Q: Which surface of the target, the Fic-like C-terminal domain-containing protein (Fic: filamentation induced by cAMP), does this antibody Fv cover?

Target: MIDEVTAVEGAPDVTDQVGTKQGLSKEQVDLLQTCVEEAPITRLMNVAGRSNRTKFRAAVLNPLLDSGLIEMTQPDSPRSPTQKYRLTALGKQILAKNKG

Starting Fv: VH: QVQLQQPGAELVKPGASVKLSCKASGYYAQYLHLHWVKQRPGHGLEWIGEIDIHDGKTNYNEKIQKKATLTADKSSSTAFMQLSSLTSEDSAVYYCARAVNKSVFLVWGAGTTVTVSS VL: DILLTQSPAILSVSPGERVSFSCRASQSVGENLHWYQQRTNGSPRLLIKYIDELESGIPSRFSGSGSGTDFTLSINSVESEDIANYYCQQGKNGLITFGSGTKLEIK

The two are predicted to dock like this:
Amino acid sequence: MIDEVTAVEGAPDVTDQVGTKQGLSKEQVDLLQTCVEEAPITRLMNVAGRSNRTKFRAAVLNPLLDSGLIEMTQPDSPRSPTQKYRLTALGKQILAKNKG
Amino acid sequence: QVQLQQPGAELVKPGASVKLSCKASGYYAQYLHLHWVKQRPGHGLEWIGEIDIHDGKTNYNEKIQKKATLTADKSSSTAFMQLSSLTSEDSAVYYCARAVNKSVFLVWGAGTTVTVSS
Amino acid sequence: DILLTQSPAILSVSPGERVSFSCRASQSVGENLHWYQQRTNGSPRLLIKYIDELESGIPSRFSGSGSGTDFTLSINSVESEDIANYYCQQGKNGLITFGSGTKLEIK
């Protein structure tokens, strides 16, 4: 992870926000990979092994959204039962560097 | 944390143009979407438009007079807003802000105060 | 074009009081409604996103509620550092509108 995002002063923390130095956790990499195609929250929860939707949103999903790595397909209705999540352009770049 | 750097002030004459900058600091800053927001003294916030630094695509507020042209330099992760044909009504603070999810402004620059005077 | 109207324009309260800020949209914005604080000479700061989601680092005395066209920001016990202007913002369909603002003053 860090080897693919190397050699720059103050390398960003991609888990909190773009602009600080930290790698992605295994859980975050798995979630980003799942978002290569649009994925509903239930699939993301299954990948993370989480069953509590409210806690999953607060502790796992929202940090990824706030980092700008994933985005909602229906941003006007965050809790829509048809909501899905996909990689942003930033998310694709970060994931590619973590997989290489 | 991403930071947005803006110059503090610009003094310009009526009829002239000014080019304001917003430099995004941090890794991957060239992939950010930046928005520009105007605030006249004693007034609220007015959205001007947005630019994707990476591909240069823009989206402008169609409900206000076109004063602004947005551009970007992705190698320096810097967005620019050129304001043209300035009048006293263009005297304002101009903020840049980073959006996530297209419309949530997580990070704001300190703003550039533009003063249009003879 | 979605207009956001905030009322009242000025709220004056004593320290420790509960205060509520109203934001009304001219048409439904779904849940795409956010709140910002702007202190004198400061930049806006995100407080709450998507009606009721408190942003990381924001004190728990702040909360949001509402739906459709009527939204409320609340501070359950006002502190002196809360003196500021407060703005709601909508982003439906990628088009951004800010509310007219409410100034909070401490008596």

A: It covers the helix bearing Asn62 and Asp66, the strand through Met72, the loop from Pro75 to Arg79, and the helix from Leu90 to Lys97. Numbering is sequential along each chain. All structures and binding effects here are computed, with no binder made or tested.

Q: The starting Fv is the first parent sequence. What does light-chain K49G+Y50N do to it?

A: Lys49 forms a salt bridge with target Asp66, and Tyr50 lies against target Met72 and Pro78. The variant is predicted to bind much more weakly. It has no reliable modelled position, perhaps because a charge pair and an aromatic surface vanish together.

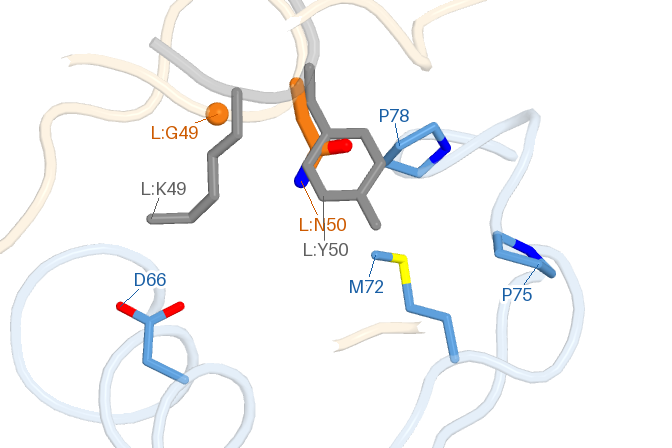
Light-chain K49G+Y50N near target Asp66, Met72 and Pro78, with old side chains gray, new ones orange and target residues blue. These views use one predicted model apiece and draw its polar contacts as dashes; the text follows the consensus of the predictions, so the two can differ.

Q: What about light-chain V29I?

A: Val29 only grazes target Asp76. Predicted binding is about the same. Isoleucine is equally peripheral, though heavy-chain Asn101 gains contact with target Leu65.

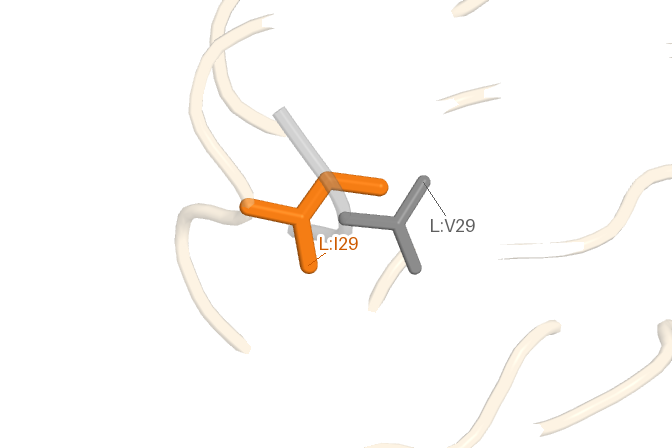
Light-chain V29I, with no target residue near enough to draw.

Q: And light-chain E31Y?

A: Glu31 makes a backbone-to-backbone hydrogen bond with target Asp76, rests on Pro78 and pairs with Arg79. With tyrosine, the Fv is predicted to bind more weakly. Its placement becomes uncertain; a bulky, neutral ring may suit this loop poorly.

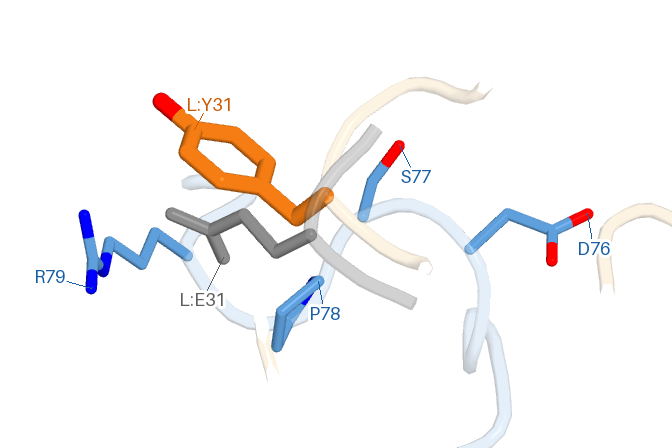
Light-chain E31Y beside target Asp76, Ser77, Pro78 and Arg79.

Q: How does heavy-chain Y27R+N101I fare?

A: Tyr27 brushes target Val18 and Gly19, while Asn101 sits against target Met72. The pair is predicted to bind much more weakly. No dependable arrangement emerges, so contacts cannot explain the loss or assign it to either edit.

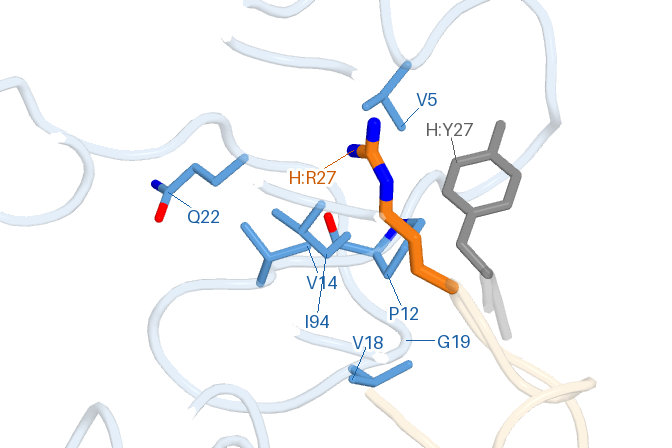
Heavy-chain Y27R, overlaid on the parent's pose, near target Val18 and Gly19.

Q: What happens with heavy-chain Y28E plus light-chain K49H?

A: Tyr28 lies along target Leu90, Ile94 and Lys97, and Lys49 pairs with target Asp66. Little changes in predicted binding. Glu28 touches target Gln93 and forms a salt bridge with Lys97, while His49 hardly reaches Asp66. One charge pair may offset the loss of another.

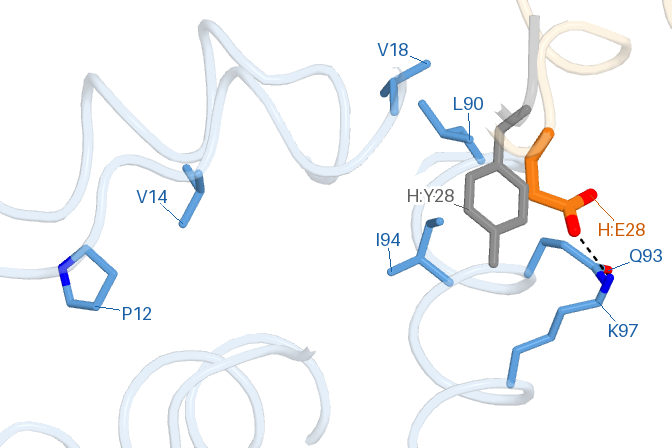
Heavy-chain Y28E near target Leu90, Gln93, Ile94 and Lys97.

Q: And light-chain G30N?

A: Gly30 scarcely meets target Asp76. This variant is predicted to bind more tightly and becomes the parent sequence. Asn30 rests against Asp76, probably adding surface that glycine cannot offer, and heavy-chain Tyr27 gains contact with target Lys21.

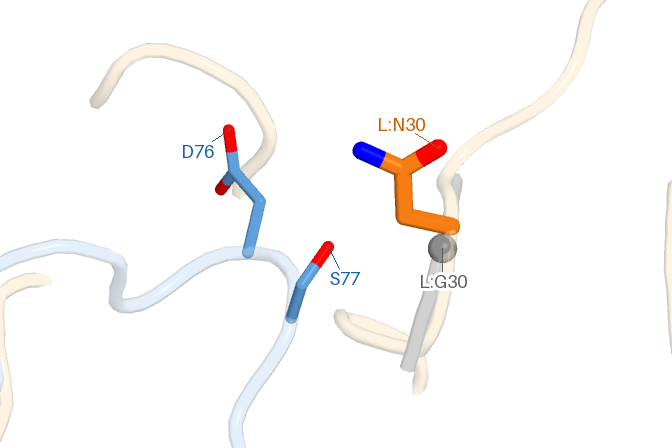
Light-chain G30N beside target Asp76 and Ser77.

Q: What does heavy-chain N101Q do?

A: Asn101 touches target Met72. Glutamine is predicted to bind more tightly, and the edit joins the parent sequence. Gln101 hydrogen-bonds to the backbone of target Leu65, Ile70 and Met72, and nestles against Leu65, Glu71 and Met72. One extra methylene apparently brings the amide, both a donor and an acceptor, within reach of that backbone.

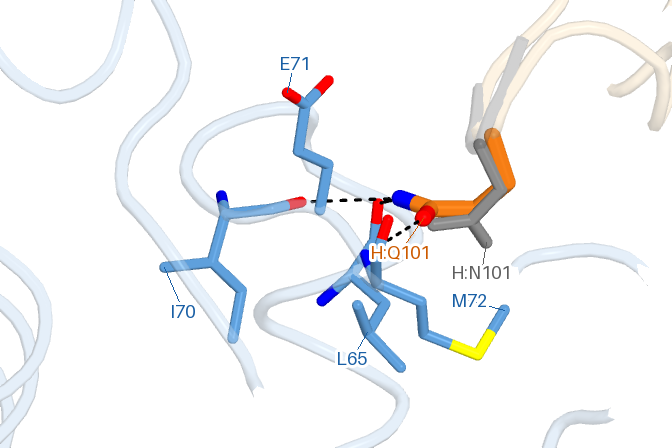
Heavy-chain N101Q among target Leu65, Ile70, Glu71 and Met72.

Q: What about light-chain N32M?

A: Asn32 touches and hydrogen-bonds to target Asp76. With methionine, the Fv is predicted to bind much more weakly. Met32 contacts target Pro75 and Asp76 but cannot replace that bond, a likely cost. Neighbours change too: light-chain Lys92 and Asn93 lose Asp76, and light-chain Glu31 trades target Ser77 for Arg79.

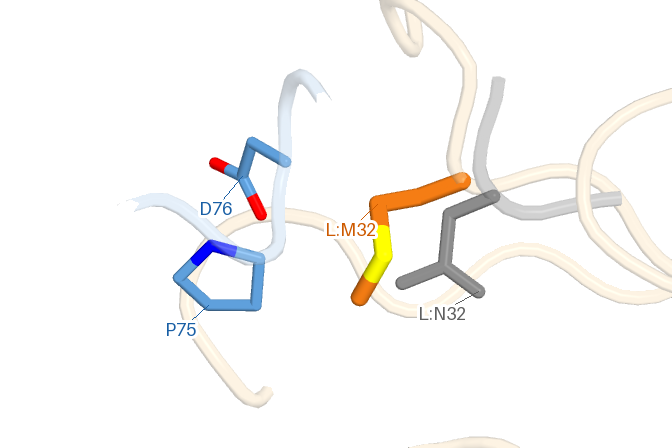
Light-chain N32M beside target Pro75 and Asp76.

Q: And heavy-chain R98L plus light-chain N93I?

A: Arg98 hydrogen-bonds to the backbone of target Ser67, and the backbone of Asn93 bonds to target Asp76. Together the edits are predicted to make the Fv bind much more weakly. It shifts, leaving Leu98 without a lasting contact and Ile93 against target Pro75. Either lost bond could be responsible.

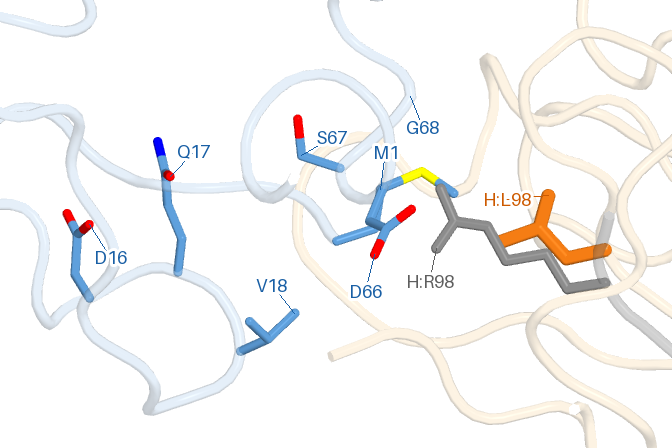
Heavy-chain R98L near target Asp66, Ser67 and Gly68.

Q: How does heavy-chain A99S plus light-chain E55R compare?

A: Ala99 has no consistent target contact, and Glu55 sits near the like-charged target Asp66. The combination is predicted to bind more tightly, so both edits enter the parent sequence. The Fv repositions, and neither new residue holds a contact. Relief of charge repulsion is plausible, although neither edit is isolated.

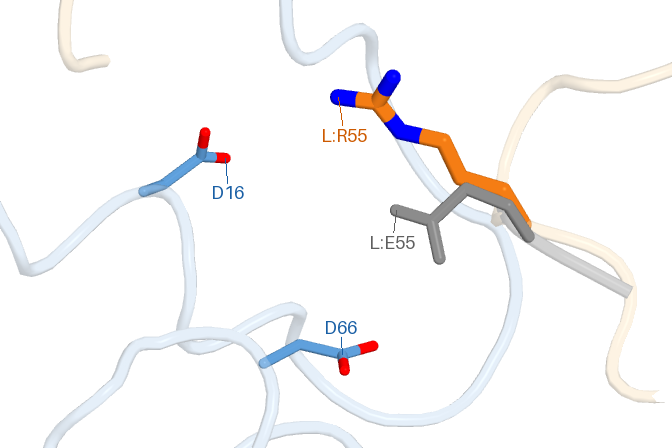
Light-chain E55R near target Asp16 and Asp66.

Q: What follows from light-chain K92N?

A: Lys92 leans on target Asp76. The edited Fv is predicted to bind more weakly. Asn92 still touches Asp76, light-chain Glu31 gains a salt bridge with target Arg79, and heavy-chain Leu106 leaves target Asp66. Losing positive charge beside an aspartate may outweigh the gain.

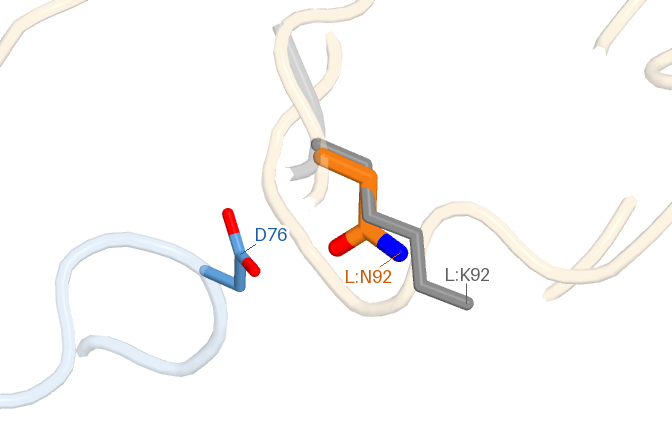
Light-chain K92N beside target Asp76.

Q: And heavy-chain Y27W plus light-chain Y50K?

A: Tyr27 now covers target Gly19, Thr20 and Lys21, while Tyr50 spans target Met72 and Pro78. This variant is predicted to bind much more weakly. The Fv moves, Trp27 meets target Val18, Ile94 and Lys97, and Lys50 keeps only Pro78. Lost aromatic cover over Met72 or the bulkier tryptophan could be the cause.

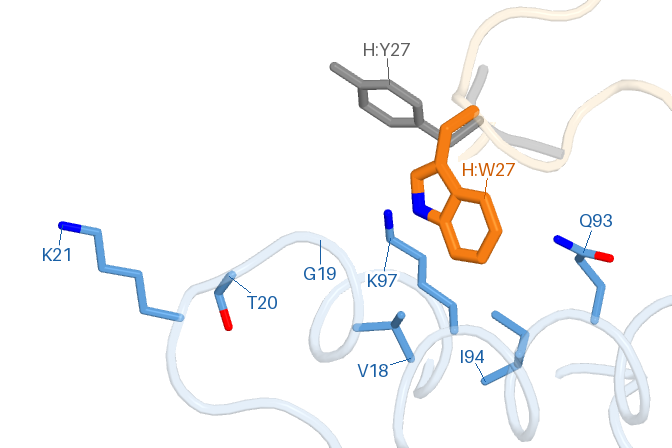
Heavy-chain Y27W near target Val18 to Lys21, Ile94 and Lys97.

Q: What does light-chain N32D do?

A: Asn32 hydrogen-bonds to target Asp76. Despite its similar shape, aspartate is predicted to bind much more weakly. Asp32 presses a negative charge against Asp76 and lacks the amide donor. Methionine lacks it too, suggesting that this hydrogen bond matters.

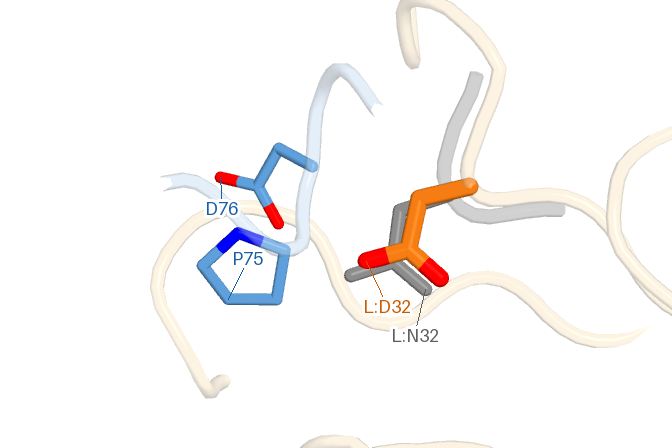
Light-chain N32D beside target Pro75 and Asp76.

Q: And light-chain N93R?

A: Asn93 bonds to target Asp76 through its own backbone. The prediction is essentially unchanged binding. Arg93 keeps that bond, which probably explains why the swap is tolerated.

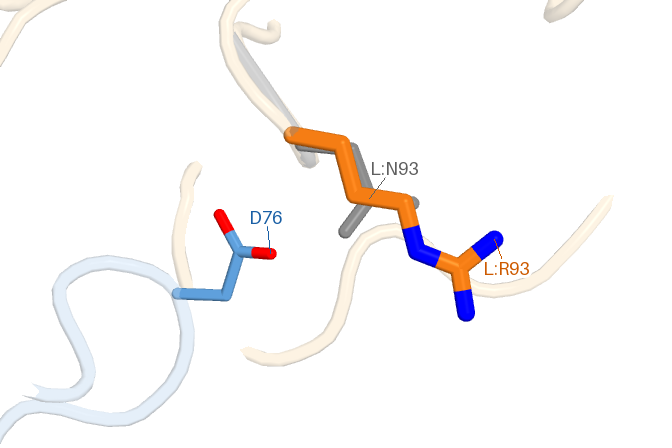
Light-chain N93R beside target Asp76.

Q: What about heavy-chain Q101S plus light-chain E31Y?

A: Gln101 bonds to the backbone of target Leu65, Ile70 and Met72, and Glu31 engages target Asp76, Ser77 and Pro78. The double edit is predicted to bind much more weakly. In a shifted complex, Ser101 only skims Leu65 and Met72, while Tyr31 lies on target Pro78 and Arg79 without Glu31's hydrogen bonds. Serine seems too short, but E31Y alone already weakens predicted binding in an earlier trial.

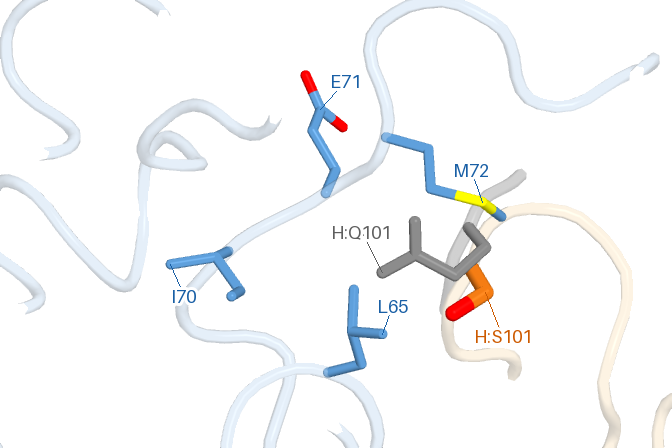
Heavy-chain Q101S among target Leu65, Ile70, Glu71 and Met72.

Q: How does light-chain S56R fare?

A: Ser56 makes glancing contact with target Val8. Predicted binding stays roughly level. The Fv shifts and Arg56 forms a salt bridge with target Asp13, which may add little at the interface's edge, where water competes.

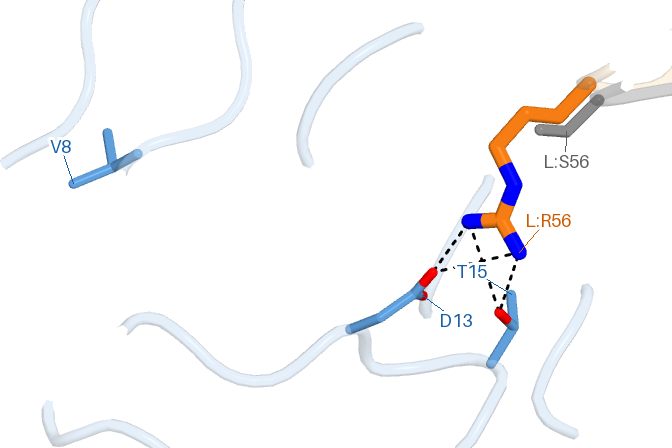
Light-chain S56R near target Val8, Asp13 and Thr15.

Q: And heavy-chain L32D+Q101K?

A: Leu32 just reaches target Leu90, and Gln101 holds the target backbone around Ile70. With both replaced, the Fv is predicted to bind much more weakly. Asp32 finds no stable contact, while Lys101 bonds to target Asn62 and pairs with Asp66. The Fv moves, and heavy-chain Arg98 loses target Ser67. The new salt bridge may be a poor substitute for backbone bonds, though Asp32 could also contribute.

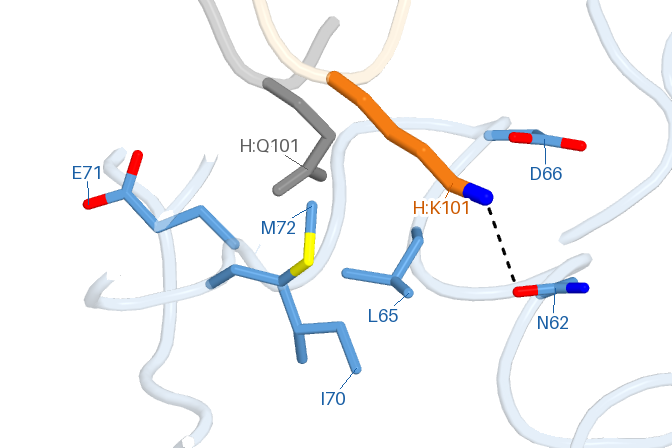
Heavy-chain Q101K near target Asn62, Leu65, Asp66 and Met72.

Q: What happens with heavy-chain Y28H?

A: Tyr28 rests along target Leu90, Gln93, Ile94 and Lys97. Histidine is predicted to bind about as tightly. The Fv settles differently, but His28 keeps all of these except Lys97, so a smaller ring seems sufficient.

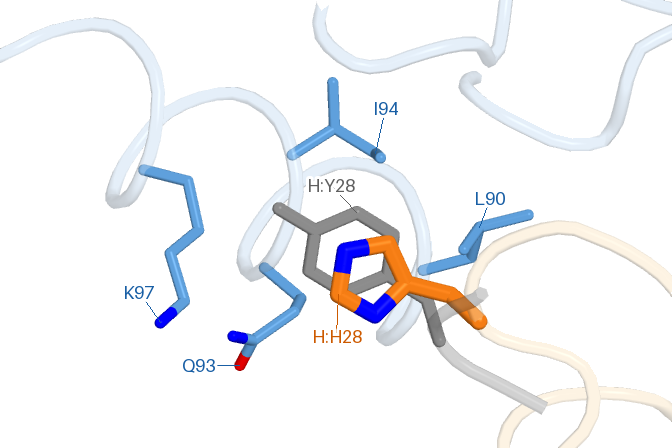
Heavy-chain Y28H beside target Leu90, Gln93, Ile94 and Lys97.

Q: Which design is best overall?

A: It carries heavy-chain A99S+N101Q and light-chain G30N+E55R. Its interface is modelled with confidence, and it is predicted to bind much more tightly than the starting Fv.

Final Fv: VH: QVQLQQPGAELVKPGASVKLSCKASGYYAQYLHLHWVKQRPGHGLEWIGEIDIHDGKTNYNEKIQKKATLTADKSSSTAFMQLSSLTSEDSAVYYCARSVQKSVFLVWGAGTTVTVSS VL: DILLTQSPAILSVSPGERVSFSCRASQSVNENLHWYQQRTNGSPRLLIKYIDELRSGIPSRFSGSGSGTDFTLSINSVESEDIANYYCQQGKNGLITFGSGTKLEIK

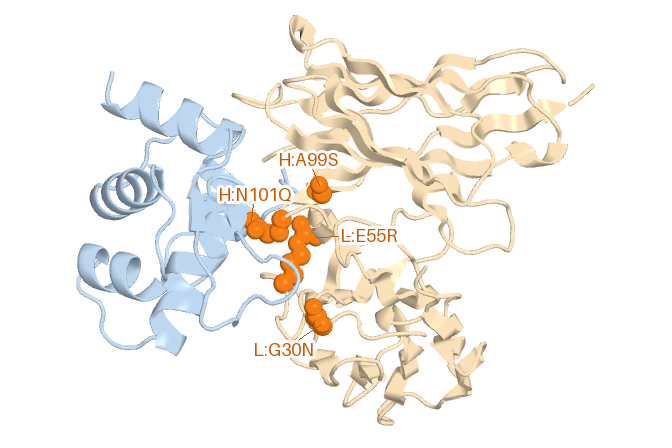
The whole final complex, with the target pale blue, the binder pale orange and side chains differing from the start as orange spheres.

Q: What does this target want from a binder?

A: The predictions favor well-placed amides: heavy-chain Gln101 reaching the backbone of target Leu65, Ile70 and Met72, and light-chain Asn32 bonding to target Asp76. Around that aspartate's loop, they also favor light-chain Asn30, Glu31 and positively charged Lys92.

Light-chain Tyr50 over target Met72 and Pro78, and heavy-chain Arg98 at target Ser67, look worth keeping, though both are changed only in paired edits. Paired evidence also favors removing light-chain Glu55's negative charge near target Asp66. Heavy-chain position 28 and light-chain positions 29, 56 and 93 tolerate some change.

The predictions argue against an acidic or hydrophobic residue at light-chain 32, tyrosine at light-chain 31, and, less directly, isoleucine, serine or lysine at heavy-chain 101. An added salt bridge does not by itself ensure tighter predicted binding.